# Substitutions in a minibinder against a Gordonia Mrr domain protein

The target was a restriction endonuclease type IV Mrr domain-containing protein from Gordonia.

Target sequence: MRKFRRVAEVDVVNGRGGDGGVDVSVTYPDGRLVIYQLKYYPEGMSGGFVGRRDKVKKSFVRAVKEQEPHEWVLVAPCSNFTTPEKGYIRRLPEAFTPAGKRRPTVGWMGRAELNQMLIDYPEVDRWLTLNHYRRTRQIFEQEQTAAQRLEC

Starting binder sequence: SISRIIRRIRRRIVRIFRRLFRAIARSSSSSSSSSAESLERLAEFFLAFALARSQRFEESFSDSSDFDEDAVEFVLEEIEELGEILLRRIR

Predicted structure:
């Protein structure tokens, strides 16, 4: 009568309004709901990209309003989050949870978290290196072939 | 269309993510909760990688206005290969 980590239900929800976000929800058999909010923000959320904070806030508020997750995780694999940006993410539940809704815990998965994953799983790191070589060579070969066919 | 291609890639991502989570659930019946947390992070890594590829692919279409079927297949193959590596690690 304890650890019932059986089959989790997984659902994908496209972001409404075309903000480029996708969320993935995982419902565990005990009813715990986790949302992974996907954003592609390699430049981060500061300076000229500070408007991205509003998009993150809107995604958080929508998730809490519609699904009321126990945990909300910002997944932004190429983001090297700064201390102010981490602070913004950490404060989302306190600052923006709609009235009458449960406050979720929050977290993030950025570049540092991915790097730790590659350290922990060297077979993934090796594949990523080899795949980057294949991708670069494949793109170059395709582009060169197309360019050569168009040249007389 | 571009939106159909992106939807196709995202469906593949979700399918593989579901496989990873099912495999974690099966293997976690015999492991500690810290092991399960590590494996769940592996599935999150898959989502992060696949999202980055999908977004880069989508940006390439915006510039050229034409899609390349070979490029679509390459992205789908990358996602499948990473999924298989992660599944082997979990199982």
């Amino acid at each position: 009568m304890r650890k019932f980590r059986r089959v989790a239900e997984v659902d994908v929800v496209n972001g409404r309004g075309g903000d480029g976000g996708v969320d993935v929800s995982v419902t565990y058999p005990d009813g715990r709901l986790v949302i992974y909010q996907l954003k592609y923000y390699p430049e981060g959320m500061s300076g000229g990209f500070v408007g991205r904070r509003d998009k993150v806030k809107k995604s958080f508020v929508r998730a809490v309003k519609e699904q009321e997750p126990h945990e909300w995780v910002l997944v932004a694999p190429c983001s090297n989050f700064t201390t102010p940006e981490k602070g913004y993410i950490r404060r989302l539940p306190e600052a923006f949870t709609p009235a009458g809704k449960r406050r979720p815990t929050v977290g993030w998965m950025g570049r540092a978290e991915l790097n730790q994953m590659l350290i922990d799983y060297p077979e993934v790191d090796r594949w990523l290196t080899l795949n980057h070589y294949r991708r670069t060579r494949q793109i170059f070969e395709q582009e060169q072939t197309a360019a050569q066919r168009l040249e007389c | 269309s571009i939106s159909r291609i992106i939807r196709r890639i995202r469906r593949r991502i979700v399918r593989i993510f579901r496989r990873l989570f099912r495999a974690i659930a099966r293997s976690s019946s015999s492991s500690s909760s810290s092991s399960a947390e590590s494996l769940e992070r592996l599935a999150e890594f898959f989502l992060a990688f696949a999202l980055a590829r999908s977004q880069r692919f989508e940006e390439s279409f915006s510039d050229s206005s034409d899609f390349d079927e070979d490029a679509v297949e390459f992205v789908l193959e990358e996602i499948e290969e990473l999924g298989e590596i992660l599944l082997r690690r979990i199982r």

All structures and binding outcomes here were computed by structure prediction, and none was measured experimentally.

## Candidate 1: S38M, L42R and E78D

Once S38M, L42R and E78D were introduced, the predicted interaction weakened greatly, and no reliable complex emerged. In helix 2 of the starting binder, S38 grazed target Y121, and L42 lay against target M117 and Y121. In helix 3, E78 hydrogen-bonded to target N131 and formed a salt bridge with R135. Arginine may have suited the nonpolar patch poorly, and aspartate may have fallen short of its partners, but the effects could not be separated.

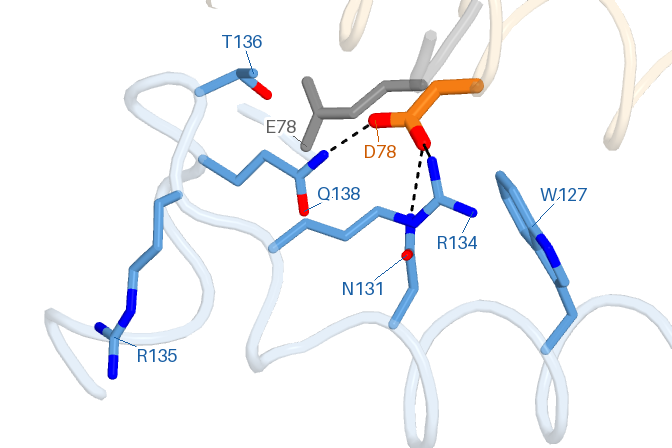
E78D near target W127, N131, R134 and R135, with the old side chain gray, the new one orange and target residues blue. The close-ups each come from a single predicted structure, whose polar contacts are dashed; the text counts only contacts that most of the models share.

## Candidate 2: E78R and R89E

E78R and R89E sharply weakened predicted binding, leaving the binder's placement uncertain. Both reversed a charge in a helix 3 salt bridge: binder E78 had paired with target R135, and binder R89 with target E123. Repulsion between like charges plausibly replaced attraction at either site or both.

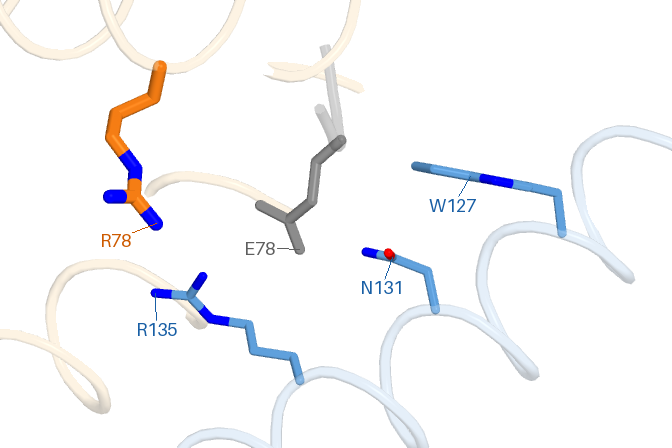
E78R superimposed on the parent pose, beside target W127, N131 and R135.

## Candidate 3: F45Y, R53F and L82Y

Binding was evaluated for F45Y, R53F and L82Y, which hurt it severely in the prediction and gave no dependable pose. Binder F45 had nestled among target L114, M117, L118 and V124, where a tyrosine hydroxyl might lack both room and a partner. Binder L82 had rested on target W127, and binder R53 on target R135. Removing that pairing of positive charges did not rescue the combination. The starting design remained the parent sequence.

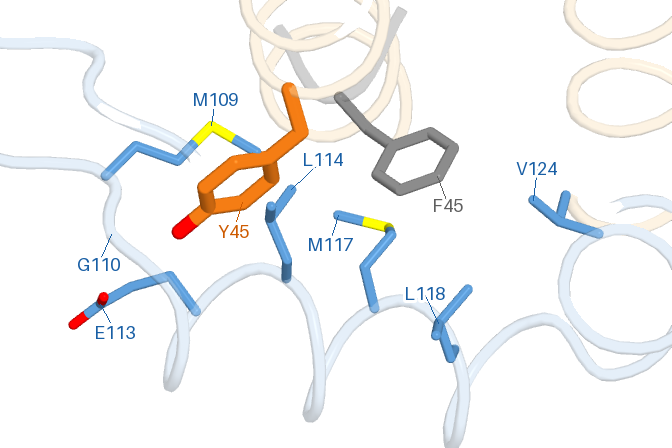
F45Y overlaid on the parent pose, among target L114, M117, L118 and V124.

## Candidate 4: A52S and L86M

The A52S and L86M substitutions enhanced predicted affinity. In helix 3, the flexible methionine settled against target V124, which leucine had only brushed. In helix 2, serine made only light contact with target L38 and P77, whereas alanine had packed against P77. Binder S38 also gained a backbone hydrogen bond to target Y121, while helix 1 lost some packing. Better coverage of V124 may have contributed, though neither substitution was tested alone. This candidate became the parent sequence.

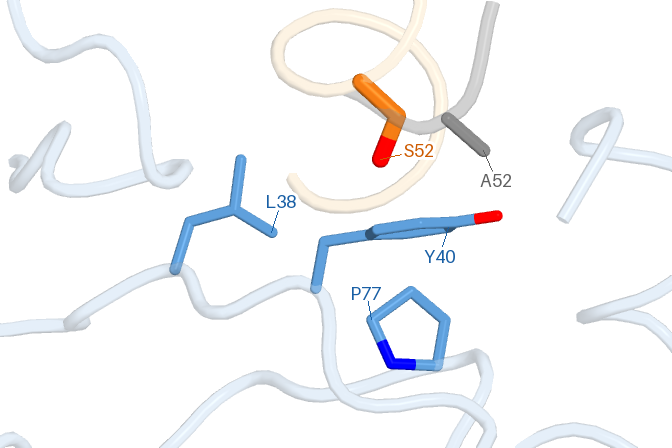
A52S beside target L38, Y40 and P77.

## Candidate 5: R53M and Q55L

Once R53M and Q55L were introduced into helix 2, the modelled interaction weakened markedly. Methionine removed the positive charge beside target R135, but also most of the packing that arginine had supplied there. At binder position 55, contact shifted from target G20 to L38, a reasonable partner for leucine. The lost packing may have mattered, but the contacts did not explain so large a decline.

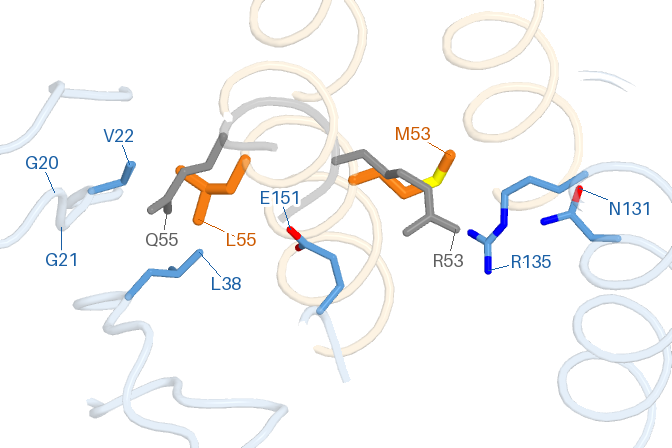
Q55L and R53M with target G20, V22, L38 and R135.

## Candidate 6: V14F, S38F and F45L

V14F, S38F and F45L greatly weakened predicted binding, and no trustworthy complex was obtained. Binder V14, in helix 1, had fitted against target V10 and V12, where a ring might be crowded. Phenylalanine at binder position 38 removed a hydroxyl able to hydrogen-bond to target Y121. Leucine at 45 offered less surface to the target's hydrophobic patch around L114 and L118. Any of these could have been responsible.

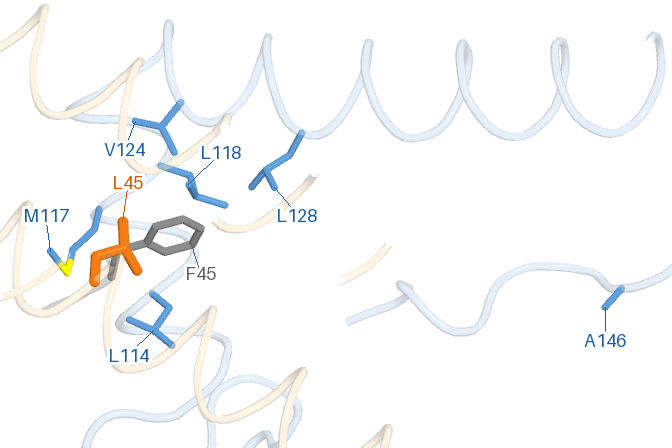
F45L among target L114, M117, L118, V124 and L128.

## Candidate 7: E44Q and I85L

Binding was evaluated for E44Q and I85L, which neither helped nor hurt it appreciably in the model. Like the glutamate before it, binder Q44 hydrogen-bonded to target Y36 and lay against Y36 and M109, suggesting that the charge was dispensable. Binder L85 kept isoleucine's contacts with target E123 and W127 and added V124. The parent sequence was retained.

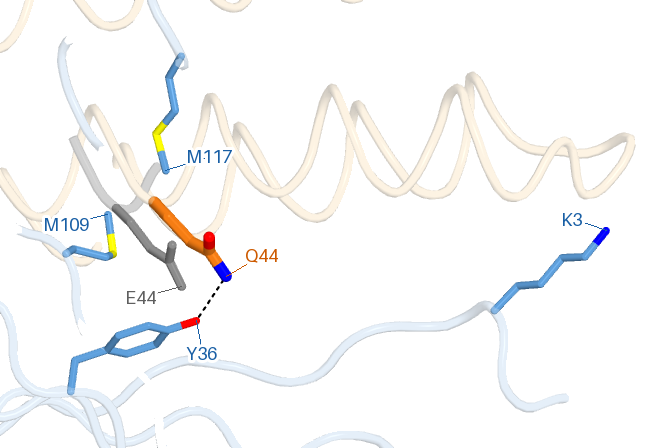
E44Q beside target Y36 and M109.

## Candidate 8: R18K, S31N and Q55K

The R18K, S31N and Q55K substitutions were about neutral for predicted affinity. In helix 1, binder K18 packed against target V10 in place of arginine's hydrogen bond to that residue's backbone. Binder K55 lay against target Y40 rather than G20, and loop position 31 stayed clear of the target. These contacts appeared interchangeable, and the substitutions were not kept.

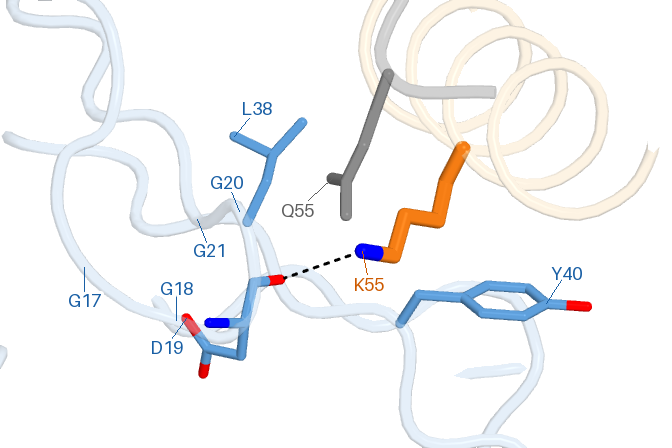
Q55K near target G20, L38 and Y40.

## Candidate 9: S29R and V75D

Once S29R and V75D were introduced, the computed interaction weakened substantially. Neither original residue had steadily touched the target. Binder R29 now skimmed target R6, and binder D75 formed a salt bridge with target R135. However, the neighbouring binder F74 lost its packing on target R134 and R135, and binder L51 left target V24. The new ion pair may have come at the expense of more useful packing.

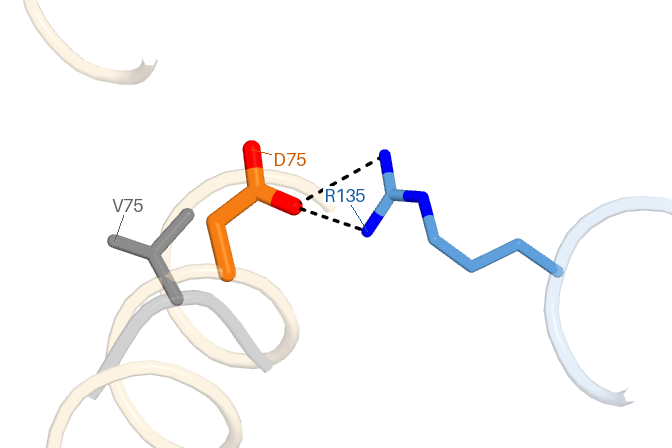
V75D beside target R135.

## Candidate 10: F21L, S33E and E59M

F21L, S33E and E59M strengthened predicted binding. In helix 1, leucine packed against target Y28, which the larger phenylalanine had only grazed. In helix 2, methionine reached target Y40, where glutamate had made no lasting contact, while position 33 remained away from the target. Binder R18, R41 and Q55 also gained packing on target V10, M117 and L38, respectively. Closer nonpolar contact was a plausible cause, and all three substitutions passed into the parent sequence.

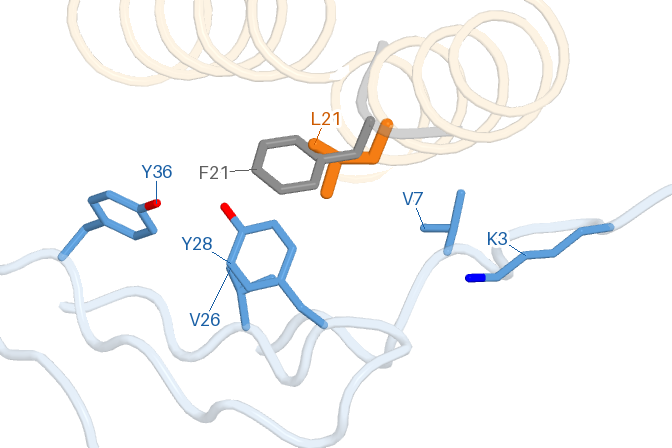
F21L near target V7, V26 and Y28.

## Candidate 11: R22N, E40R and Q55M

Binding was evaluated for R22N, E40R and Q55M, which were predicted to help it. Binder R40 formed a salt bridge with target E71, whereas glutamate had merely brushed target R32. Binder M55 gave up glutamine's hydrogen bond to the backbone of target G20 but spanned V22 as well as L38, both good partners for a nonpolar chain. Binder N22 loosened arginine's contact with target V7. The gains apparently outweighed the losses, although no single substitution could be credited. This became the new parent sequence.

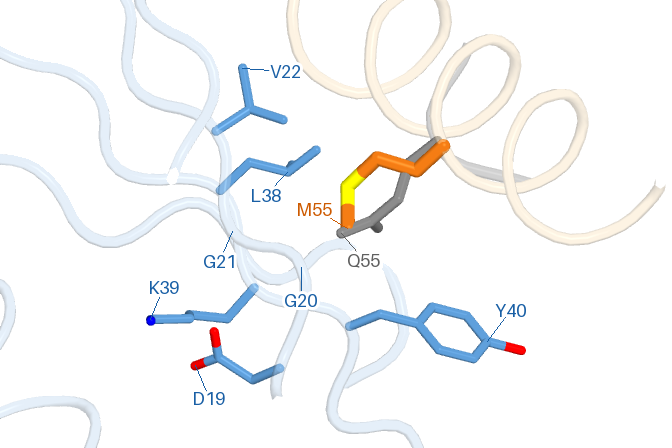
Q55M near target G20, V22, L38 and Y40.

## Candidate 12: S35R and A36L

The S35R and A36L substitutions were essentially neutral for modelled affinity. Both helix 2 positions had lain outside the interface. Binder R35 remained there, while L36 reached target F4. This peripheral hydrophobic contact brought no evident benefit, and the parent sequence stood.

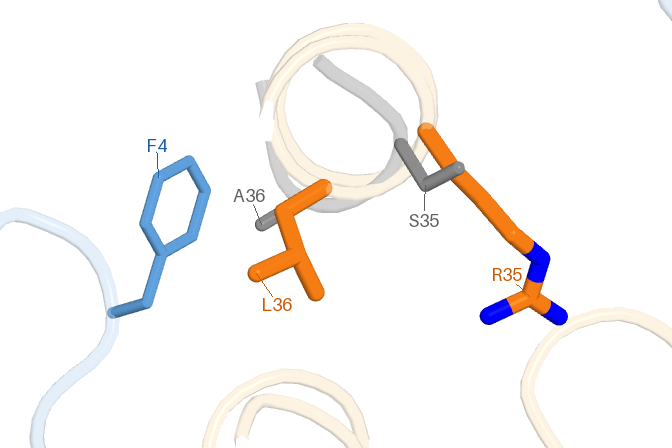
A36L and S35R with target F4.

## Candidate 13: S3A, V14A and F49W

Once S3A, V14A and F49W were introduced, the predicted interaction persisted almost unaltered. Binder W49 preserved phenylalanine's packing on target W127 and L128, reached L150 and E151, and hydrogen-bonded to the backbone of R149. Binder A14 kept target V10 but lost V12, and position 3 made no steady contact. Gains and losses may have cancelled, or each may have mattered little. None was carried forward.

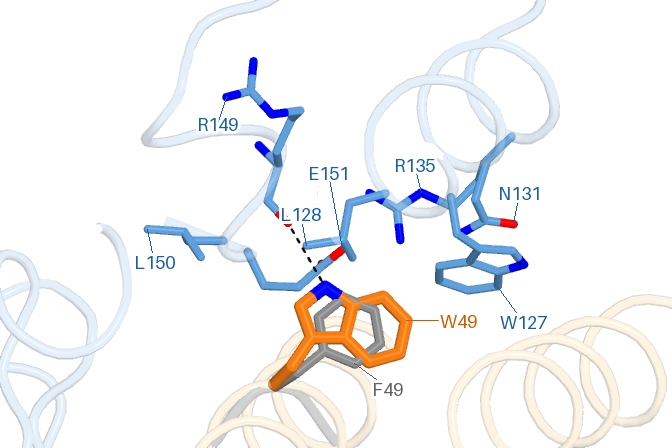
F49W with target W127, L128, R149, L150 and E151.

## Candidate 14: R26F, R41T and L82R

R26F, R41T and L82R severely weakened predicted binding, with no well-defined pose. Binder R26 had been outside the interface, but R41 had lain along target M117, which the short threonine might not reach. Binder L82 had covered target W127. As with tyrosine earlier, a larger, more polar residue may have fitted badly there, though neither replacement was tested alone.

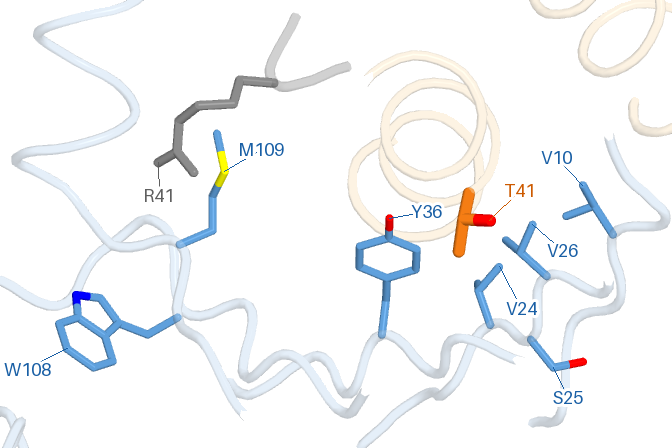
R41T placed on the parent pose, with target V24, V26, Y36 and M109.

## Candidate 15: L39W, R40H and L47I

Binding was evaluated for L39W, R40H and L47I, which neither helped nor hurt it noticeably in the prediction. Binder position 39 exchanged packing on target Y121 for a backbone hydrogen bond to it. Binder H40 touched target F4 in place of the salt bridge to E71, suggesting that the bridge was not essential. Binder I47 held target V24 but lost Y36. The parent sequence was kept.

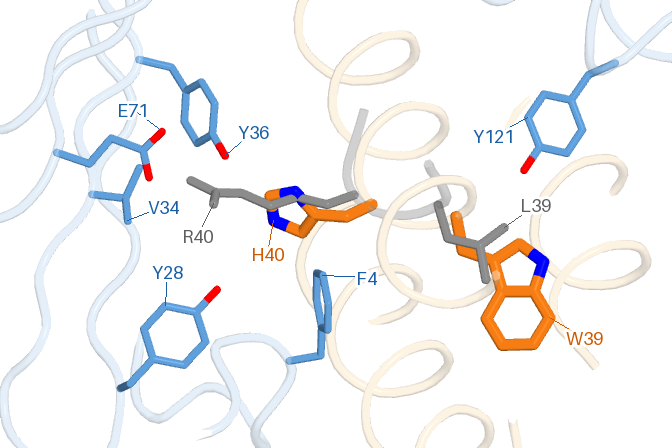
R40H and L39W with target F4, E71 and Y121.

## What the predictions favor for this target

Candidate 11 was the best design, with a confidently modelled interface and far better predicted binding than the start. It carried F21L, R22N, S33E, E40R, A52S, Q55M, E59M and L86M.

Final binder sequence: SISRIIRRIRRRIVRIFRRLLNAIARSSSSSSESSAESLRRLAEFFLAFALSRSMRFEMSFSDSSDFDEDAVEFVLEEIEELGEIMLRRIR

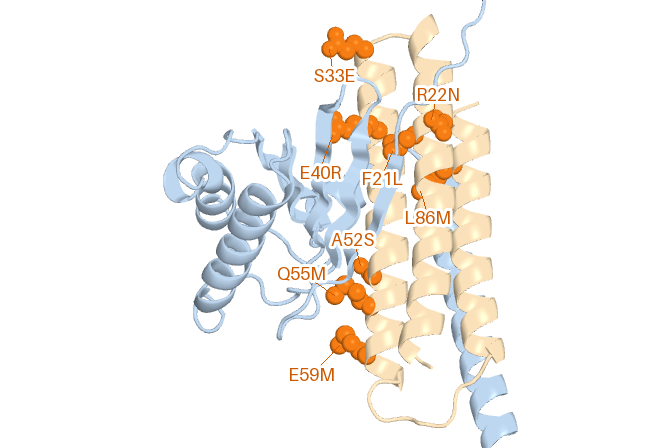
The final complex, with the target pale blue, the binder pale orange and side chains that differ from the start as orange spheres.

The predictions favored broad nonpolar coverage of two target surfaces. On the target's strands, binder V14, F17, L21, L47, L51 and M55 covered V10, V12, V22, V24, V26, Y36 and L38, mostly with medium-sized aliphatic side chains. On its helices, binder L42 and F45 met the patch around M117, M86 reached V124, and F49, L82 and I85 gathered around W127. Tryptophan at binder position 49 and leucine at 85 were tolerated.

Polar partners bordered this core. The favored binder had acids at 78 and 81 facing target R135 and R134, arginine at 89 facing target E123, serine at 38 beside target Y121, and glutamate or glutamine at 44 for target Y36.

Because substitutions always came in groups, the cautions remain inferences. The predictions argued against reversing the helix 3 salt bridges, shortening binder E78, or putting charge at 42 or bulky polar groups at 82. Every candidate that replaced binder S38, F45 or R53 also fared much worse. Extra peripheral contacts did not reliably help, and a new salt bridge was best avoided where it came with the loss of established packing.